# Reading an antibody interface with a helix-hairpin-helix protein

The target was a helix-hairpin-helix domain-containing protein from Verrucomicrobiaceae, possibly just one domain of it, and the binder was an antibody Fv. All structures and binding effects here were predicted by computer rather than measured.

Target sequence: MIVTGESALYHRQPAEQAGPGRIDINFGSQQELESLPGIGPVLAKAIMAARPFSSVEDLVRVRGVGSTQVEKLRPLIKAGRGRRSVDLR

Starting design: VH: EVQLVQSGAEVKKPGESLRISCKGSGYTFTLYKTEWVRQMPGKGLEWMGDIFSELGLTNYSPSFQGHVTISADKSISTAYLQWSSLKASDTAMYYCARFPLEGGIGLDYWGQGTLVTVSS VL: DIVMTQTPLSLPVTPGEPASISCKSSQSVTLKDDGDSPITWYLQKPGQSPQLLIYWADIRASGVPDRFSGSGSGTDFTLKISRVEAEDVGVYYCQNFRTHSATFGQGTKLEIK

Here is the predicted structure of the unmutated complex.
């Protein structure tokens, strides 16, 4: 929905995953976050609003995400800045 | 054309209440956080807090927790910064700014600022 | 909280010369998985609102001239201007987004001498 040229920031699509990759909690779309076990639409939006995360453990800052849930999610997620086309050069 | 337009300058006395506003246009307001930044006369920028209006989620700097209230009315794409009891030390320029939730880290568009003067 | 310390606080520069501004954090702000740092730089020109220059430590915002560059990791970050122009005067701020508190450095005033 974001119109190109309206933001001073670089807007990227989440990186394409080649097979079972980890979802970046700092960059992944709402729909990608909703694919995670126990993450519904409200919680996915709450995760996005709490960005950025310094690590996957930092997800505990989000109300509704506990340390037990973070451990279940750990193999499925990472905390980075996503992938940009300029980064592929 | 993304714009954040803030309410006009205010002259107040200590102990009075005040609510200032920041209206976003040219973008989907509920897809962004709105952040408030204080700049005291001759001083640097201080982050005060933010709101994600879609869920009503707020965060406050510890320096401002309990002193100000951040709110929003998403039906009119407007965020608010509010004091129940102003102090002379609240004299400052107050900016709102937009934070994108996808792809970036930074305040990409800023309001023009609202000057608040609190004096006896 | 993470404290951001900028040096110098005042930076007089001859036009056409390079400038370098340091921003140091009290603890590492680099993300564990990708080594990226949520450090953002702004310029506030006299009488204006701040404007975004650099985000993610080293990415220029749209419309920012390529004489501006950012670098750094861990606790040490640098904004460089390869050739200072008169329009570059103002106060430069770094900002850390790592702890969701969005802490600013105290600012560096760049002036033409």
């Amino acid at each position: 929905m974001i119109v190109t040229g309206e933001s001073a920031l670089y807007h990227r699509q989440p990186a394409e995953q080649a097979g079972p990759g980890r979802i970046d909690i700092n960059f992944g779309s709402q729909q990608e976050l909703e694919s995670l076990p126990g993450i519904g639409p409200v919680l996915a939006k709450a995760i996005m609003a709490a960005r950025p995360f310094s690590s996957v453990e930092d997800l505990v800052r989000v109300r509704g995400v506990g340390s037990t849930q973070v451990e279940k999610l750990r193999p499925l997620i990472k905390a980075g800045r996503g992938r940009r086309s300029v980064d592929l050069r | 054309e993304v714009q954040l337009v803030q309410s006009g300058a205010e002259v107040k006395k200590p102990g009075e209440s005040l609510r200032i506003s920041c209206k976003g246009s040219g973008y989907t307001f509920t897809l962004y956080k709105t952040e408030w930044v204080r700049q005291m006369p001759g001083k640097g920028l201080e982050w005060m807090g933010d709101i994600f209006s879609e869920l009503g989620l707020t965060n406050y700097s510890p320096s401002f927790q309990g002193h100000v209230t951040i709110s929003a009315d998403k039906s009119i794409s407007t965020a608010y910064l509010q004091w129940s009891s102003l102090k002379a030390s609240d004299t400052a320029m107050y900016y709102c700014a937009r934070f994108p939730l996808e792809g970036g880290i930074g305040l990409d568009y800023w309001g023009q600022g609202t000057l608040v003067t609190v004096s006896s | 909280d993470i404290v951001m310390t900028q040096t110098p606080l005042s930076l007089p520069v001859t036009p056409g010369e390079p400038a370098s501004i340091s921003c140091k954090s009290s603890q590492s702000v680099t993300l564990k998985d990708d080594g990226d740092s949520p450090i953002t730089w702004y310029l506030q020109k006299p009488g204006q609102s701040p404007q975004l220059l650099i985000y993610w430590a080293d990415i220029r915002a749209s419309g920012v001239p390529d004489r501006f560059s950012g670098s750094g990791s861990g606790t040490d970050f640098t904004l460089k201007i390869s050739r200072v122009e008169a329009e570059d005067v103002g106060v430069y701020y770094c900002q850390n987004f790592r702890t969701h508190s969005a802490t600013f450095g105290q600012g560096t005033k760049l002036e033409i001498k």

Heavy-chain residues carry the prefix H:, light-chain residues L:, and target residues none. Numbering is sequential along each chain.

At the start, CDR-H2 lay against the target helix bearing K45, A46 and A49, while CDR-H3 reached L9, M48 and P52. CDR-L1 and CDR-L2 gathered around K78 to R81, and CDR-L3 met P52, S54 and R61. Each variant was built on the incumbent, the best design so far, and compared with it.

## 1. H:I105Y and H:G106F

I to Y at position H:105 and G to F at H:106, both in CDR-H3, had no appreciable effect on predicted binding. The tyrosine kept isoleucine's contact with P52 and added packing and a hydrogen bond to N26. The phenylalanine found no steady partner where glycine had grazed L9. Lost packing elsewhere, on K45, S7 and L9, may have offset the gain.

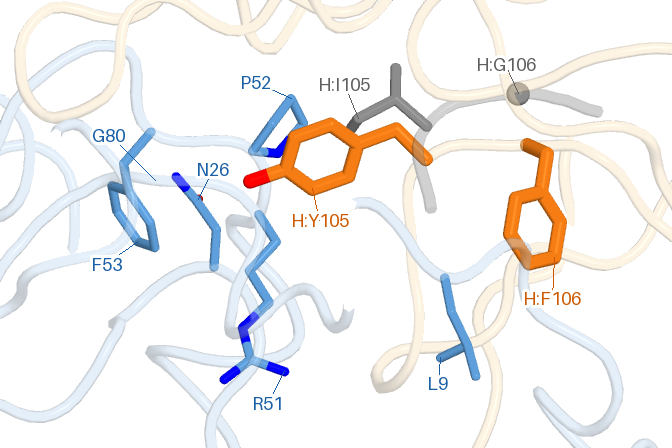
H:I105Y and H:G106F with target L9, N26 and P52, showing old side chains in gray, new ones in orange and target residues in blue. These views use one predicted model apiece and draw its polar contacts as dashes; only those that persist from model to model count as bonds in the text.

## 2. L:I59Q

With I to Q at position L:59, in CDR-L2, predicted recognition of the target about equaled the incumbent's. Isoleucine had packed against R81 and R84, whereas glutamine kept only R81, and L:H100 lost its hydrogen bond to R61. The position seemed to tolerate a polar side chain.

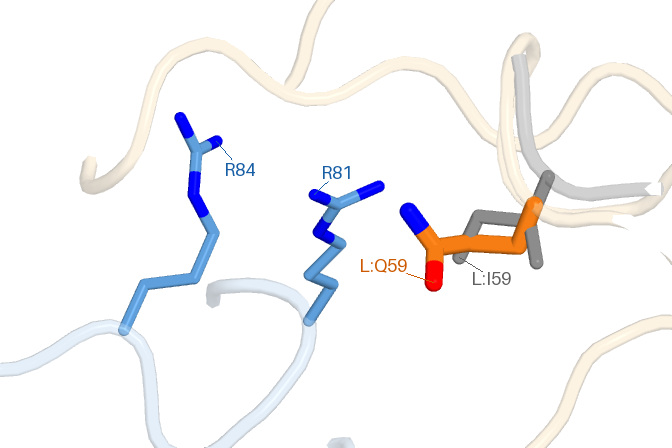
L:I59Q with target R81 and R84.

## 3. H:G103P and H:Y109K

Carrying G to P at position H:103 and Y to K at H:109, the binder was essentially unchanged in modelled binding. Proline packed against N26, F27, R51 and P52, where glycine had only brushed Y10 and F27. Lysine gave up the tyrosine's contacts with E6 and S7. The pose shifted and H:L101 lost its backbone hydrogen bond to R51, so gains and losses plausibly canceled.

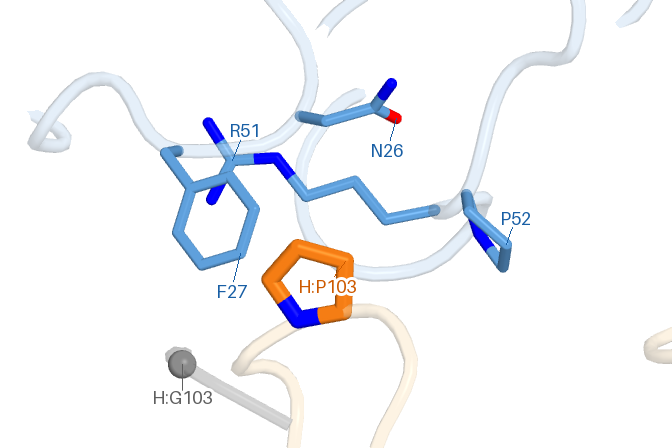
H:G103P with target N26, F27, R51 and P52, the old binder overlaid on the new pose.

## 4. H:I105F and L:T99P

I to F at position H:105, with T to P at L:99, was favorable for predicted binding, and this variant became the incumbent. Phenylalanine extended the contact with P52 to N26 and R51, as a broad ring can against a loop. In CDR-L3, proline packed against R61 where threonine had no steady contact, although L:H100 lost its hydrogen bond to that arginine.

Neither substitution was tested alone, so the credit belongs to the pair.

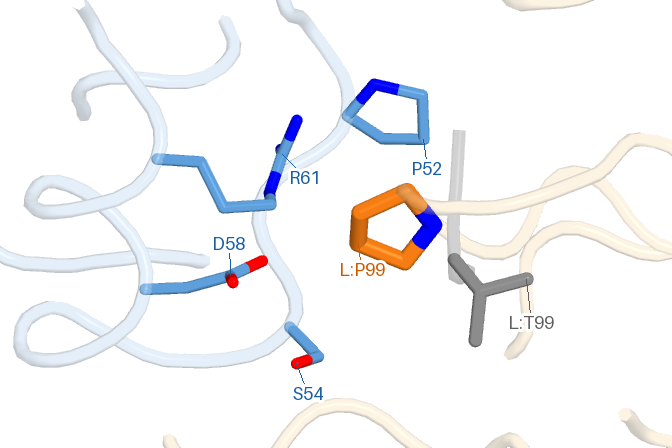
L:T99P with target P52, S54, D58 and R61.

## 5. H:F52W and L:S62D

With F to W at position H:52 and S to D at L:62, predicted recognition was far poorer than the incumbent's. The phenylalanine had rested on K45 and A49, while the serine by now had no steady contact. The variant could not be placed confidently on the target. Tryptophan may have been too bulky against the helix, but the new negative charge could also have been responsible.

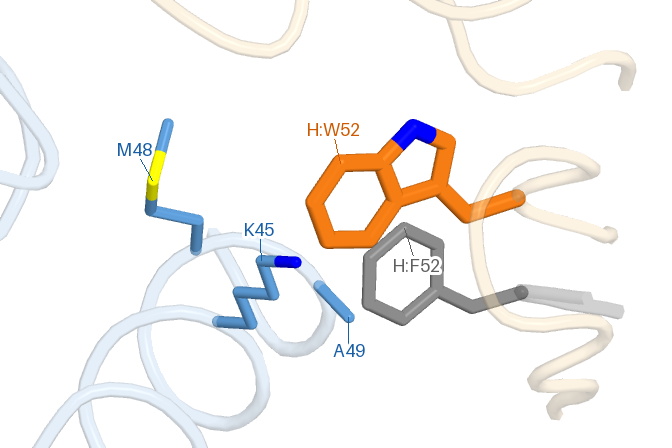
H:F52W with target K45, M48 and A49.

## 6. H:P100F and L:L31I

Carrying P to F at position H:100 and L to I at L:31, the binder was severely impaired in computed binding. Neither residue at H:100 held a steady contact, and isoleucine at L:31 kept G80 but lost S54. The pose shifted: H:L101 left M48 and A49, and H:K33 moved its hydrogen bond from the backbone of A49 to that of R51. Proline may have been shaping CDR-H3, though the two effects could not be separated.

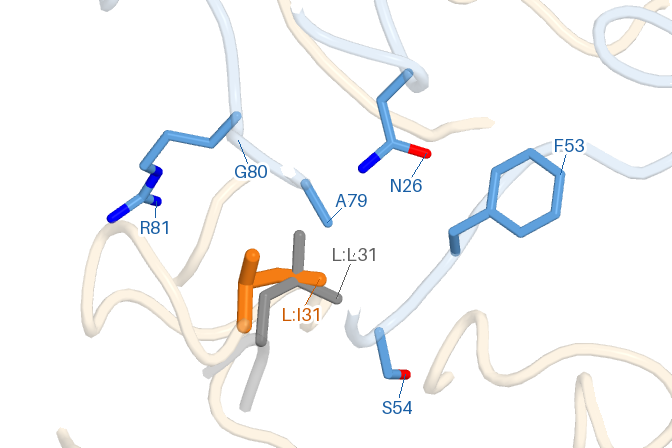
L:L31I with target S54, G80 and R81.

## 7. H:Y32Q and H:G103E

Y to Q at position H:32 and G to E at H:103 made little difference to predicted binding. In CDR-H1, neither tyrosine nor glutamine engaged the target steadily. Glutamate merely skimmed L9, Y10 and F27, much as glycine had skimmed F27, and its charge found no partner.

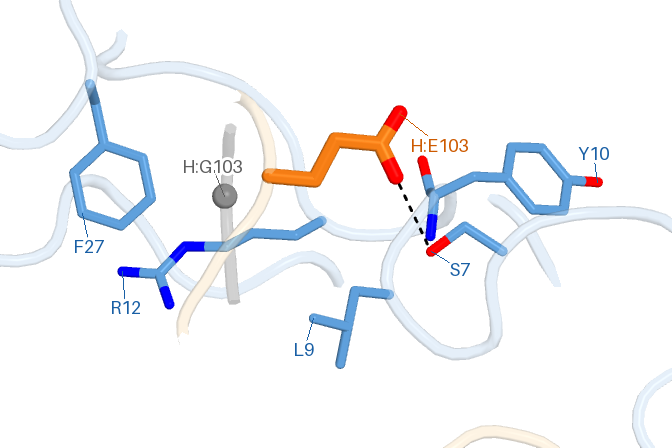
H:G103E with target L9, Y10 and F27.

## 8. H:G103P and L:S62I

In the variant with G to P at position H:103 and S to I at L:62, modelled recognition roughly matched the incumbent's. Proline turned a glancing touch of F27 into packing on Q13 and F27. Isoleucine, unlike the unengaged serine, lay along A8 to H11 and made a backbone hydrogen bond with L9. Heavy-chain contacts with G5 also appeared. All this brought no advantage, perhaps because the target's N-terminal stretch is flexible.

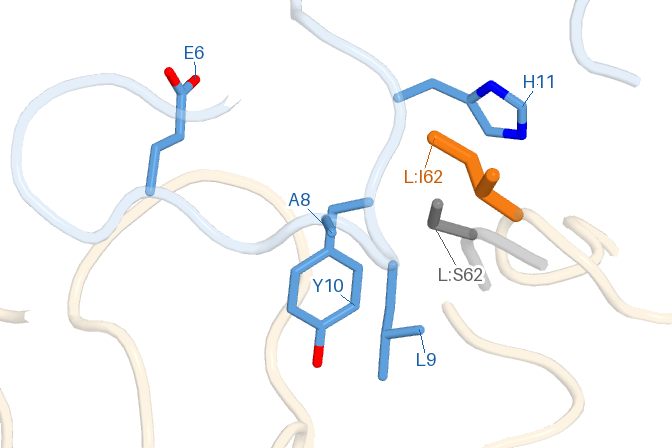
L:S62I with target A8, L9, Y10 and H11.

## 9. H:Y32N

Carrying Y to N at position H:32, the binder was about level with the incumbent in predicted binding. Neither side chain made a steady contact. Elsewhere, L:D34 paired with K78 and L:P99 reached P52, while H:L57 left A46. As with glutamine, the ring appeared dispensable at this stage.

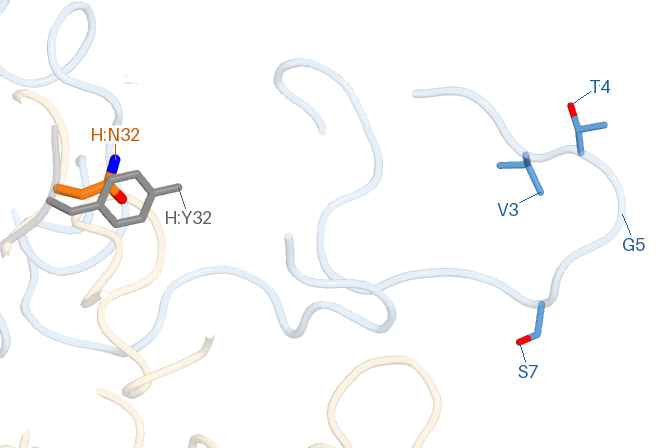
H:Y32N with target T4, G5 and S7.

## 10. H:L55V

L to V at position H:55, in CDR-H2, was unfavorable for computed binding. Leucine had covered K45 and A46, but the shorter valine reached only K45. Despite some new contacts, packing by H:L101 on A49 and H:E102 on M48 disappeared, as did the backbone hydrogen bond between L:K32 and S54. Leucine's reach probably helped seat the binder on the helix.

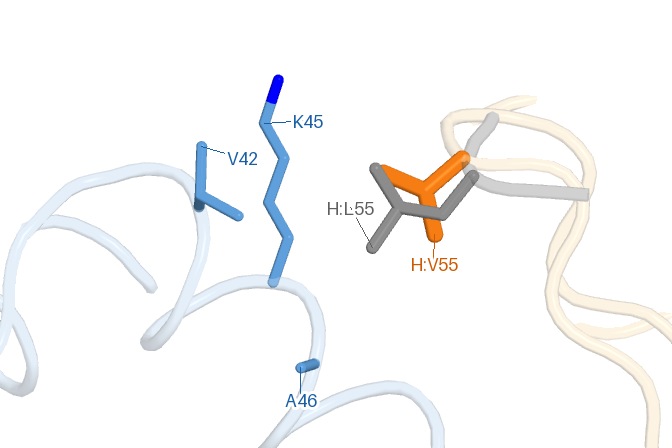
H:L55V with target V42, K45 and A46.

## 11. L:H100F

With H to F at position L:100, predicted recognition improved, making this the new incumbent. Histidine had been only grazing R61. Phenylalanine packed against A50, R61 and V62, and its neighbor L:P99 gained P52 and F53. A nonpolar ring likely suited this patch of small hydrophobic side chains and the long aliphatic stem of arginine.

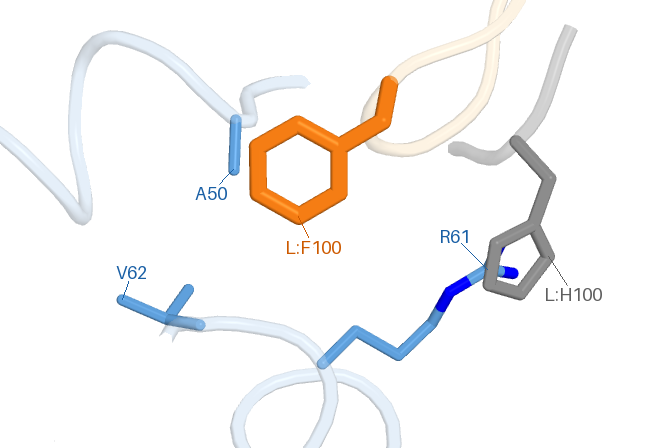
L:H100F with target A50, R61 and V62, the old binder overlaid on the new pose.

## 12. H:L55Y

Carrying L to Y at position H:55, the binder was greatly impaired in predicted binding. Tyrosine touched V42 and K45 but lost A46. Two salt bridges formed elsewhere, yet H:F105 left R51, L:F100 left V62, and the L:K32 hydrogen bond to S54 broke. Both a smaller and a larger residue had now lost A46 and fared worse, suggesting that leucine's particular shape mattered.

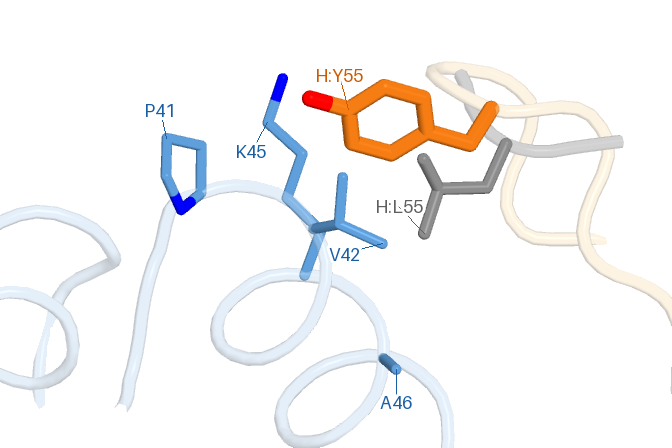
H:L55Y with target V42, K45 and A46.

## 13. L:D33E

D to E at position L:33, in CDR-L1, had no clear effect on modelled binding. Both residues packed against K78. The longer glutamate exchanged a hydrogen bond to the backbone of A79 for a salt bridge with R22, apparently an even trade.

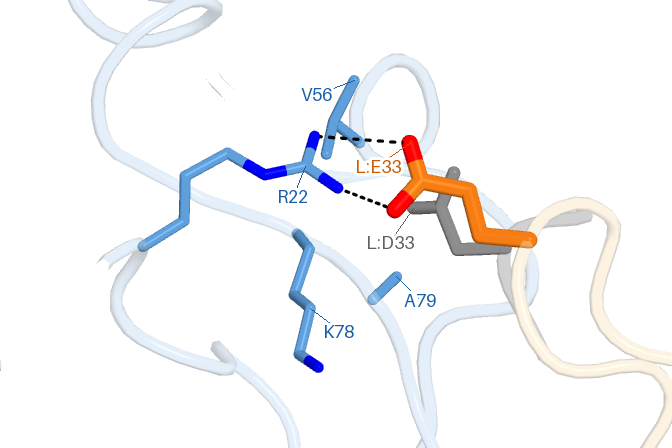
L:D33E with target R22, K78 and A79.

## 14. H:E102R

In the variant with E to R at position H:102, predicted recognition was better, and it replaced the incumbent. Glutamate had only packed against M48. Arginine instead lay against E6, F27 and S29, forming a salt bridge with E6 and a hydrogen bond to the backbone of F27. Its length and positive charge probably let it link these two target segments, outweighing a lost salt bridge between L:D58 and R84.

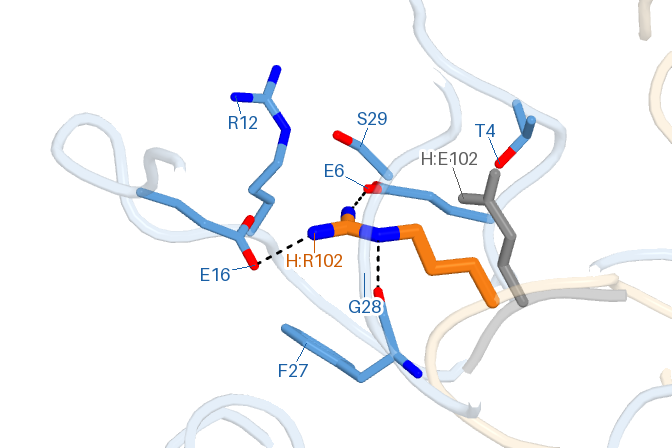
H:E102R with target E6, F27 and S29.

## 15. L:W56R and L:D58S

Carrying W to R at position L:56 and D to S at L:58, the binder was much weaker in predicted binding. Tryptophan had packed against R81 and aspartate had formed a salt bridge with it. The new arginine hydrogen-bonded to the backbone of G82 but put a positive charge beside R81, while serine had no steady contact. The pose shifted and H:F105 lost R51. Replacing attraction with repulsion was a likely cause, though neither substitution was isolated.

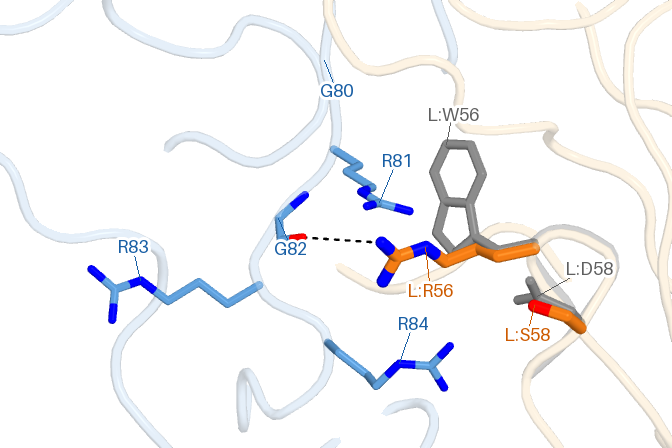
L:W56R and L:D58S with target R81 and G82.

## What this target wants

The best design was variant 14, which carried H:E102R, H:I105F, L:T99P and L:H100F. Its predicted binding was far better than the starting design's, and its interface was modelled with confidence.

Final design: VH: EVQLVQSGAEVKKPGESLRISCKGSGYTFTLYKTEWVRQMPGKGLEWMGDIFSELGLTNYSPSFQGHVTISADKSISTAYLQWSSLKASDTAMYYCARFPLRGGFGLDYWGQGTLVTVSS VL: DIVMTQTPLSLPVTPGEPASISCKSSQSVTLKDDGDSPITWYLQKPGQSPQLLIYWADIRASGVPDRFSGSGSGTDFTLKISRVEAEDVGVYYCQNFRPFSATFGQGTKLEIK

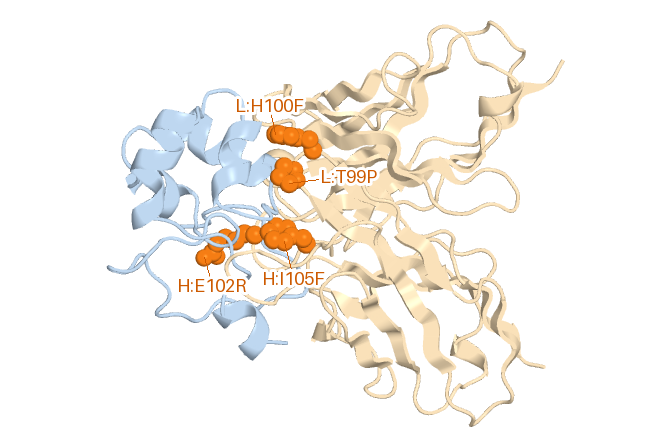
The whole final complex, with the target in pale blue, the binder in pale orange and side chains that differ from the start as orange spheres.

The predictions favor closely fitted nonpolar residues on the K45 to A49 helix, especially leucine at H:55, alongside H:F52 and H:L101. They favor phenylalanine at L:100 against A50 and R61, and the pairing of H:F105 and L:P99 around P52. At H:102 they prefer arginine, reaching E6 and the F27 backbone. Around R81, they support keeping the ring of L:W56 and the negative charges of L:D36 and L:D58.

They argue against valine or tyrosine at H:55 and, on the evidence of a paired change, against swapping R81's partners for positive and neutral ones. The pairs H:F52W with L:S62D and H:P100F with L:L31I are also best avoided. H:32, H:103, L:33 and L:59 tolerated the substitutions tried, and extra packing along A8 to H11 brought no predicted gain.